Minibinder substitutions against a Tc1-like transposase DDE domain-containing protein

Target sequence: MDATVVCIDQTKKSVQVEPRAAWFPRGTRPSVELSGQLDWTCLLGAITEDGDCFFSRFTEYVTADHAKHFILALCEEFEEDLIVVLDGAPYFQASDVTDLAARDDLAFVTLPAYSPELNPVEECWRQLQNALSNWFFDSLEQLTTAIDTALDQLSLPKVSNYF

Starting binder, 81 residues: MDKEKLKEILEEAVEYDKKSKSKRPRQLVISAEPGLKAHIIDRRNGEPAKKVRIKKIGNYIIISGFDLMSVDELIEEIEKL

Computed backbone of the complex, before any changes:
Amino acid sequence: MDATVVCIDQTKKSVQVEPRAAWFPRGTRPSVELSGQLDWTCLLGAITEDGDCFFSRFTEYVTADHAKHFILALCEEFEEDLIVVLDGAPYFQASDVTDLAARDDLAFVTLPAYSPELNPVEECWRQLQNALSNWFFDSLEQLTTAIDTALDQLSLPKVSNYF
Amino acid sequence: MDKEKLKEILEEAVEYDKKSKSKRPRQLVISAEPGLKAHIIDRRNGEPAKKVRIKKIGNYIIISGFDLMSVDELIEEIEKL
């Protein structure tokens, strides 16, 4: 058998804006954050059966092109065929991505709706969120640095435990 | 292919790699259409590339070891594809 399973997922991380110190009394308008800056980043992540782990970070929303590029780059890293496990998100289900199944070295498995527990990459996102919790980031650069550090420190889940 | 945009993409990727404190292996993926778009894929657990590898797949160019050549050299290699 010349195939390996690769699980893929997407997440978005934002700079948390510190709430104003007081919760508003009943009947008053809540304070709104004054920053109009879009301070977030999106990630694609992948974990293989063999324990290889890949991430890509974007300063824009993930599109079908991003997903396609990410999958194609994974194919170039491995000599064996890939069985790519992903969810039903629109950028994974677009024809630009699903047409890749015409390749001899690639197949897709779509997870059932509302089943994040079936994707081991969600455990990576949980660990990432925990590492970022209780911090307020002043900038996208500070958030990016924290993300890079947290990704280095992940305890990678075993894909075989999920399938 | 827009050479000025390609050079800009390559310069930004090399600068990102130089600024990174992580020693993770990285690939640069460039899409030639629509317009030049690029992103970096970090491999958390692999060995750094020991030589430049450039491959074209349809309208995509995938570069491993992009820090091992100058930007001008990378452009010359890409134009051969």

The site comprised a target strand (Gly51 to Arg57), a helix (Asp65 to Glu77), and a second helix and loop (Asp148 to Leu156). However plausible, the structures and binding effects here were computed, not measured. Each trial was compared with the parent, the best design so far. Substituted residues are the binder's, and their contact partners are the target's.

1. Methionine went in place of Arg43, on the second strand of the starting binder, which had no reliable docked position. Against the parent, it likely lost on predicted binding. The variant could not be placed reliably either, leaving the loss unexplained.

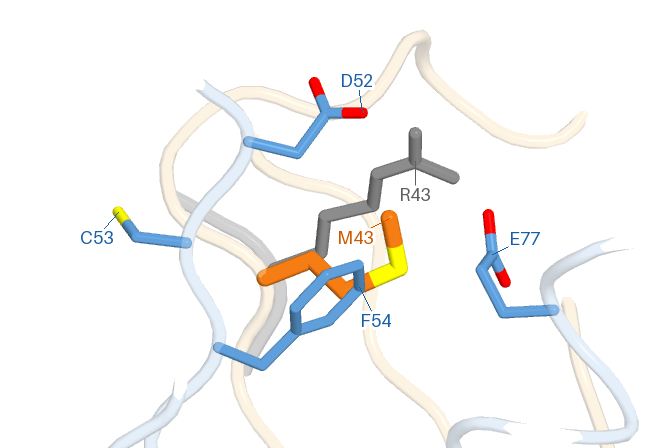
Methionine (orange) in place of Arg43 (gray), with target Asp52, Phe54 and Glu77 (blue). In every panel, a dashed line is a polar contact in that particular model; a bond that most other predictions lack is treated as absent in the text.

2. Methionine in place of His39 and tryptophan in place of Arg43 altered the same strand, still without defined contacts. Compared with the parent, they produced looser predicted binding. Docking remained too uncertain to suggest why.

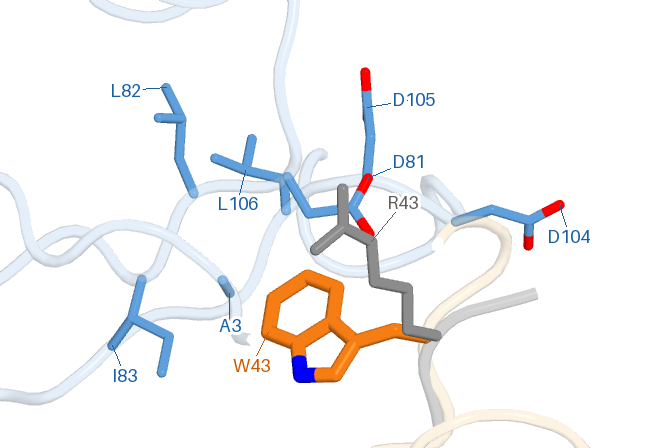
Tryptophan in place of Arg43, with the parent overlaid on the variant's pose near target Asp81, Ile83 and Asp105.

3. Arginine went in place of both Lys55 and Ile57, third-strand residues with no established partners. The binding outlook was likely positive, and this became the parent. The binder now docked convincingly, both arginines forming salt bridges with Glu76. Pairing with this acid probably helped, though neither substitution was tested alone.

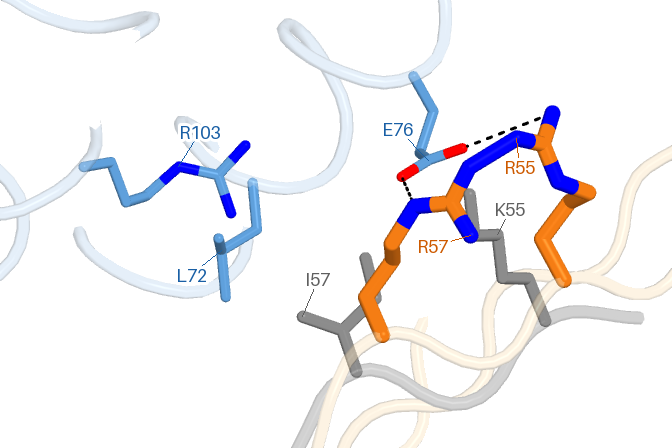
Arginines in place of Lys55 and Ile57, with target Leu72, Glu76 and Arg103.

4. Serine went in place of Asn45, a loop residue hydrogen-bonded to the Gly51 backbone. It was predicted to lose to the parent on binding. Docking became uncertain, perhaps because serine was too short to keep that bond.

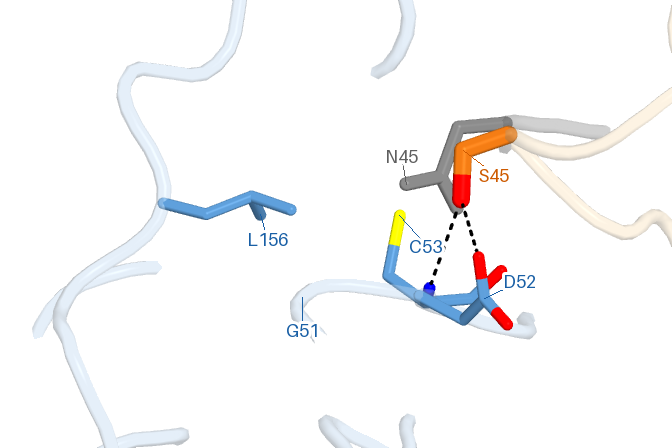
Serine in place of Asn45, with target Gly51, Asp52 and Cys53.

5. Isoleucine went in place of Gln27, which hydrogen-bonded to Glu77 from the first strand. It produced tighter modelled binding and was kept. Ile27 lay against Phe54 and Glu77, suggesting that this patch suited a hydrophobic side chain. Binder Arg44 also shifted its packing from Asp152 to Leu154 and Leu156.

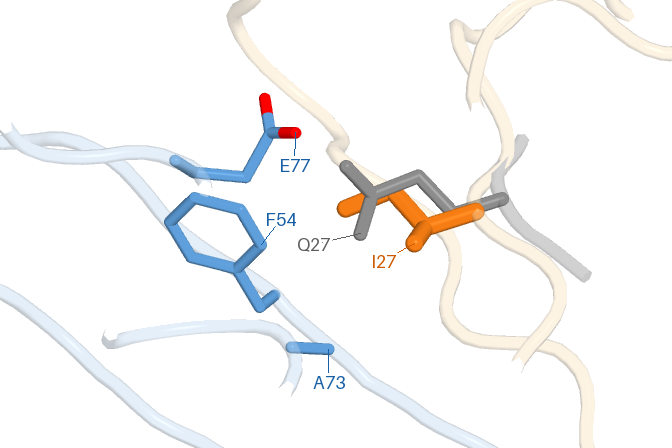
Isoleucine in place of Gln27, with target Phe54, Ala73 and Glu77.

6. Valine went in place of Tyr16, and lysine in place of Arg44. The helical tyrosine had hydrogen-bonded to target Arg57, and the loop arginine to the backbone of Cys53, Leu151, Asp152 and Leu154. The predicted binding outlook was strongly negative. Val16 made no lasting contact, and Lys44 lost the bonds to Leu151 and Leu154, probably for lack of arginine's broad guanidinium group. Either substitution could have caused the decline.

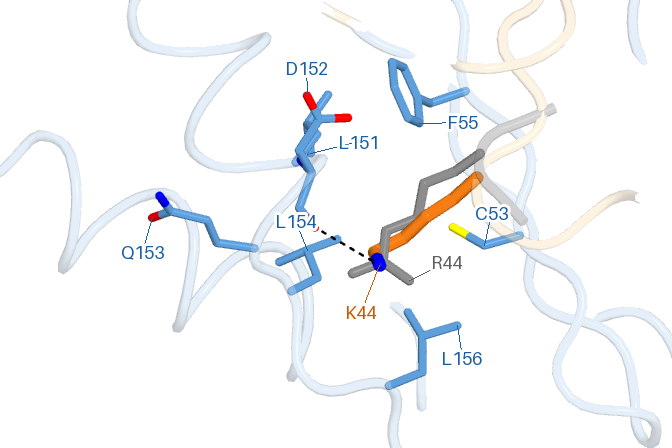
Lysine in place of Arg44, with target Cys53, Leu151, Asp152 and Leu154.

7. Glutamate went in place of Ile41, which nestled against Phe54, Phe70 and Ala73 from the second strand. Against the parent, it lost heavily on predicted binding. No dependable pose remained, probably because burying a charge among hydrophobic groups is costly.

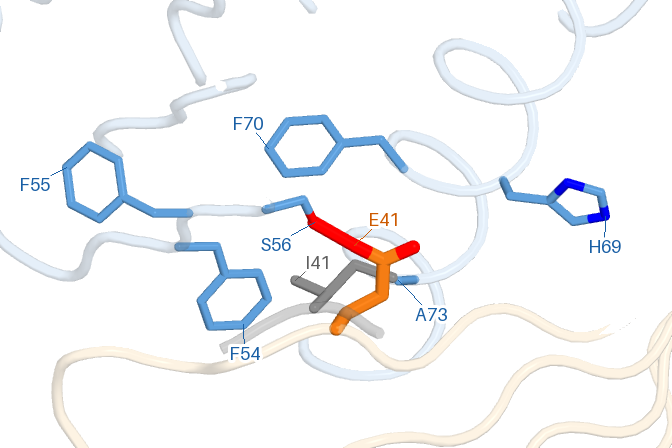
Glutamate in place of Ile41, with target Phe54, Phe70 and Ala73.

8. Glutamate went in place of Asp42, a second-strand residue that touched Phe55 and shared a backbone hydrogen bond with it. This produced far tighter predicted binding and was carried forward. Glu42 kept both contacts, and its extra reach probably allowed its new salt bridge with target Arg57, despite the like charge of target Asp148 nearby. Binder Lys37 and His39 gained contact with Asp65, while binder Ile27 left Phe54.

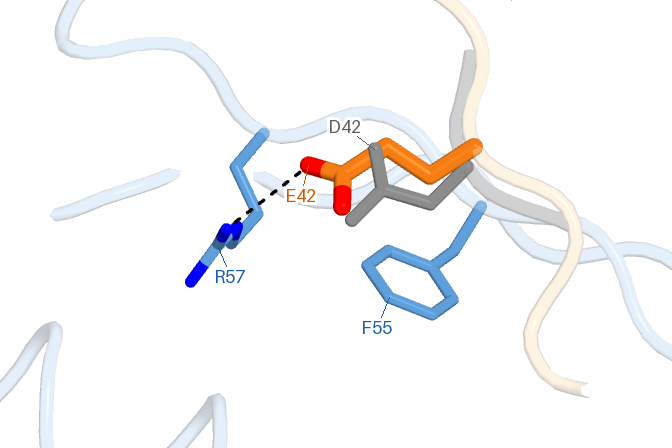
Glutamate in place of Asp42, with target Phe55 and Arg57.

9. Lysine went in place of His39, which hydrogen-bonded to His66 and His69, and proline in place of Glu42, the partner of target Phe55 and Arg57. The computed binding outlook was sharply negative. The binder no longer docked reliably. Proline, lacking an amide hydrogen, may have disrupted strand pairing, though lysine could also have fitted poorly.

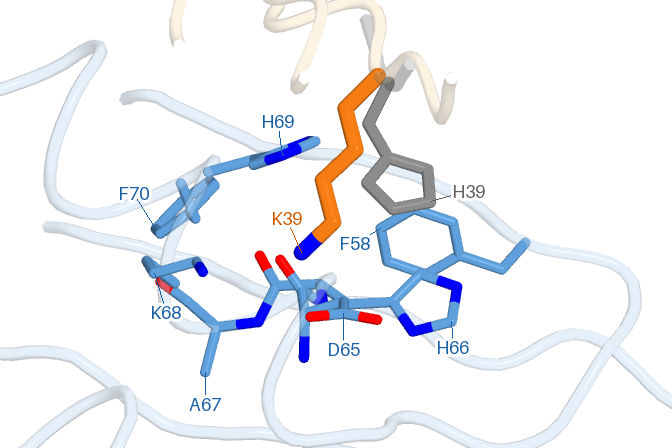
Lysine in place of His39, overlaid on the parent's pose near target Asp65, His66 and His69.

10. Serine went in place of Asp17 in the first helix, and isoleucine in place of Ala32 in a loop; neither original residue touched the target consistently. The pair likely won on predicted binding and became the parent. Neither new residue made steady contact either. Elsewhere, binder Tyr16 gained packing against target Arg57 and binder Val29 a backbone hydrogen bond to His69, while Glu42 lost its salt bridge. The contacts offered no clear explanation.

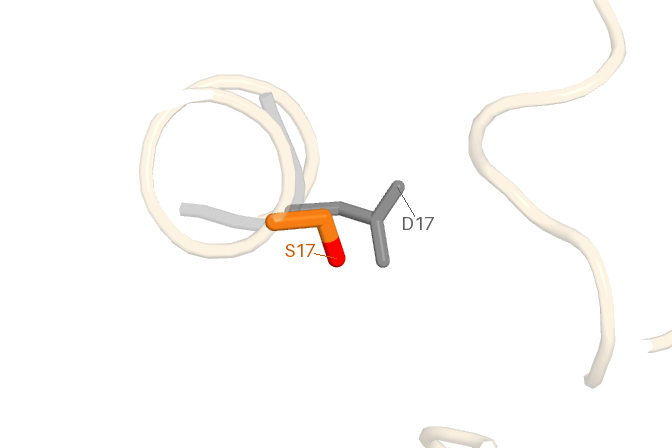
Serine in place of Asp17, with no target residue close enough to draw.

11. Lysine went in place of Arg53, a third-strand residue without a steady partner. Compared with the parent, it produced roughly equivalent predicted binding and was not kept. Lys53 also lacked a partner, so exchanging positive side chains here probably mattered little.

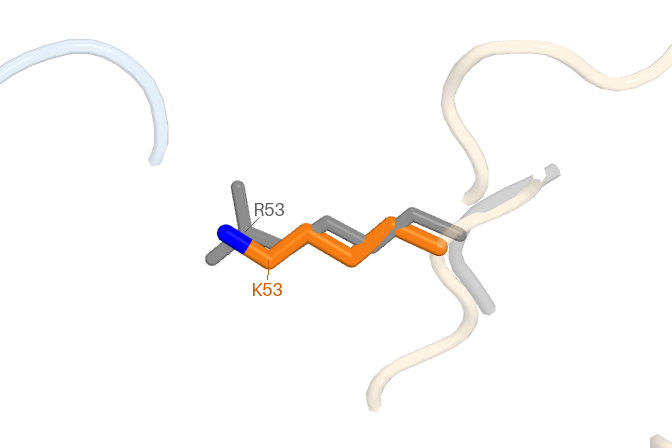
Lysine in place of Arg53, with no target residue within drawing range.

12. Glutamine went in place of His39, which touched Asp65, His66 and His69, and aspartate in place of Tyr60, which lay across Lys68, His69 and Leu72 from the fourth strand. The binding outlook was likely negative. Gln39 hydrogen-bonded to Ser56, His69 and the His66 backbone, and Asp60 formed a salt bridge with Lys68. These polar contacts apparently did not make up for the packing of the rings.

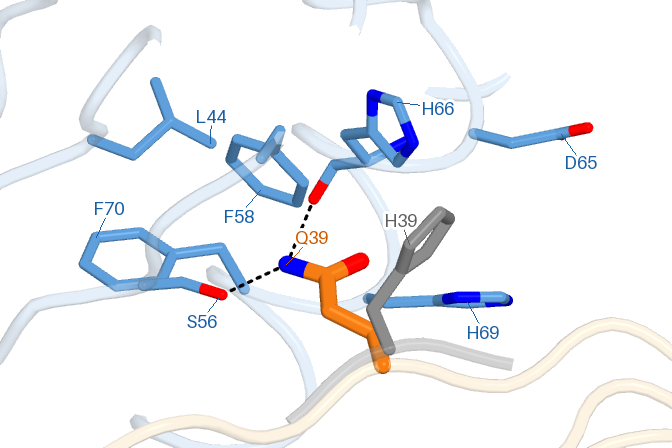
Glutamine in place of His39, with target Ser56, Phe58, His66 and His69.

13. Phenylalanine went in place of Lys37, which only grazed Asp65 and His69 from the second strand, and tryptophan in place of Glu42, which paired with Phe55. Against the parent, they lost badly on modelled binding. The binder docked differently, with Phe37 against Glu60 and His66 and Trp42 lacking stable contact. Losing the backbone pairing at position 42 may have contributed.

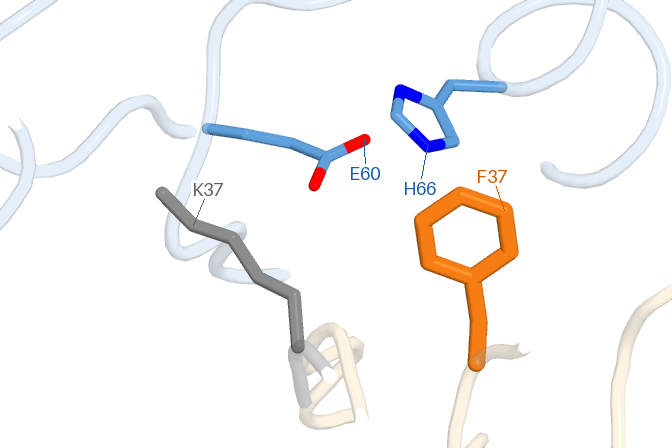
Phenylalanine in place of Lys37, with the parent overlaid on the variant's pose near target Glu60 and His66.

14. Tyrosine went in place of Ile40, whose second-strand backbone hydrogen-bonded to Ser56. It produced far looser predicted binding. That bond survived, but binder Arg24 lost its hydrogen bond and salt bridge to Asp148, and binder Tyr16 its packing against target Arg57. The larger ring may have disturbed these residues indirectly.

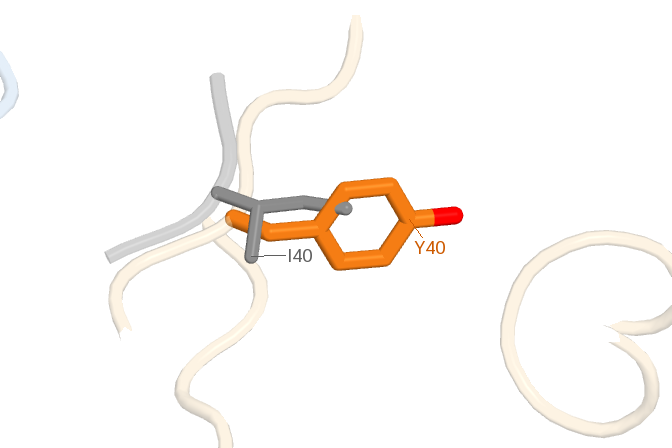
Tyrosine in place of Ile40, with no target residue near enough to show.

15. Lysine went in place of Arg24, a loop residue touching Phe55 and salt-bridged to Asp148 and Asp152, and arginine in place of Ile27, which rested against Ala73 and Glu77. The predicted binding outlook was strongly negative. No trustworthy pose emerged. Weaker bridging of the acids or a bulky charge at position 27 could have been responsible.

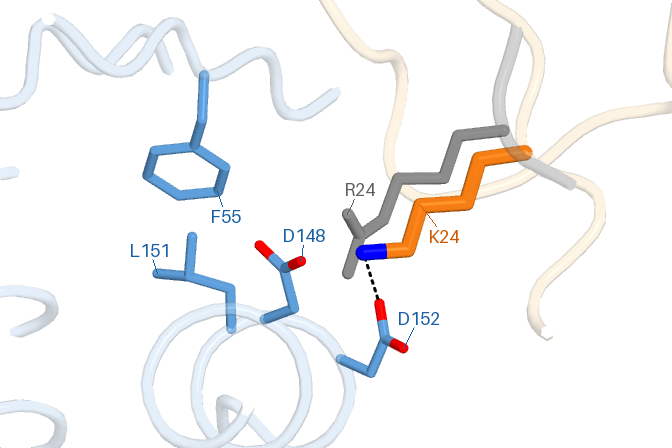
Lysine in place of Arg24, with target Phe55, Asp148 and Asp152.

The best design came from trial 10 and was predicted to bind far better than the start: MDKEKLKEILEEAVEYSKKSKSKRPRILVISIEPGLKAHIIERRNGEPAKKVRIRKRGNYIIISGFDLMSVDELIEEIEKL

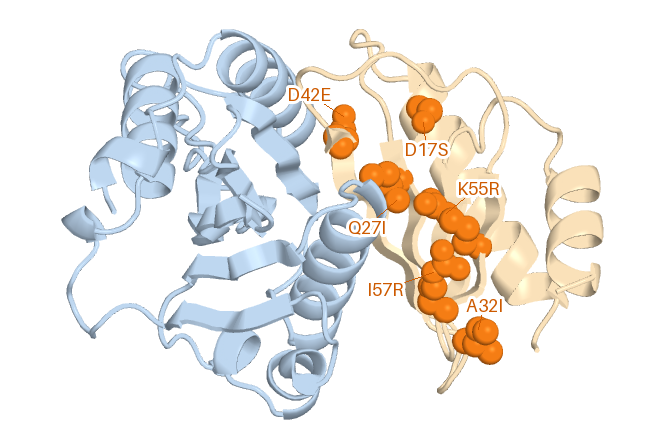
The final complex, with the target pale blue, the binder pale orange and the substituted side chains as orange spheres.

This design carried Ser17, Ile27, Ile32, Glu42, Arg55 and Arg57. The predictions favored a binder that paired its backbone with target Phe55 and Cys53 through positions 42 and 44, with glutamate preferred over aspartate at 42. They favored hydrophobic side chains at 41, against Phe54, Phe70 and Ala73, and at 27 nearby, with rings at 39 and 60 along the helix bearing target His69. Around this core, the favored design used arginines: 55 and 57 for Glu76, 43 for Asp52 and Glu77, 24 for Asp148 and Asp152, and 44 for the Leu151 and Leu154 backbone.

The predictions argued against glutamate at binder position 41, tyrosine at 40, serine at 45 and, in the starting design, methionine at 43. Paired substitutions, whose effects could not be separated, also cautioned against lysine at 24 or 44, arginine at 27, proline or tryptophan at 42, and removing the rings at 16, 39 or 60.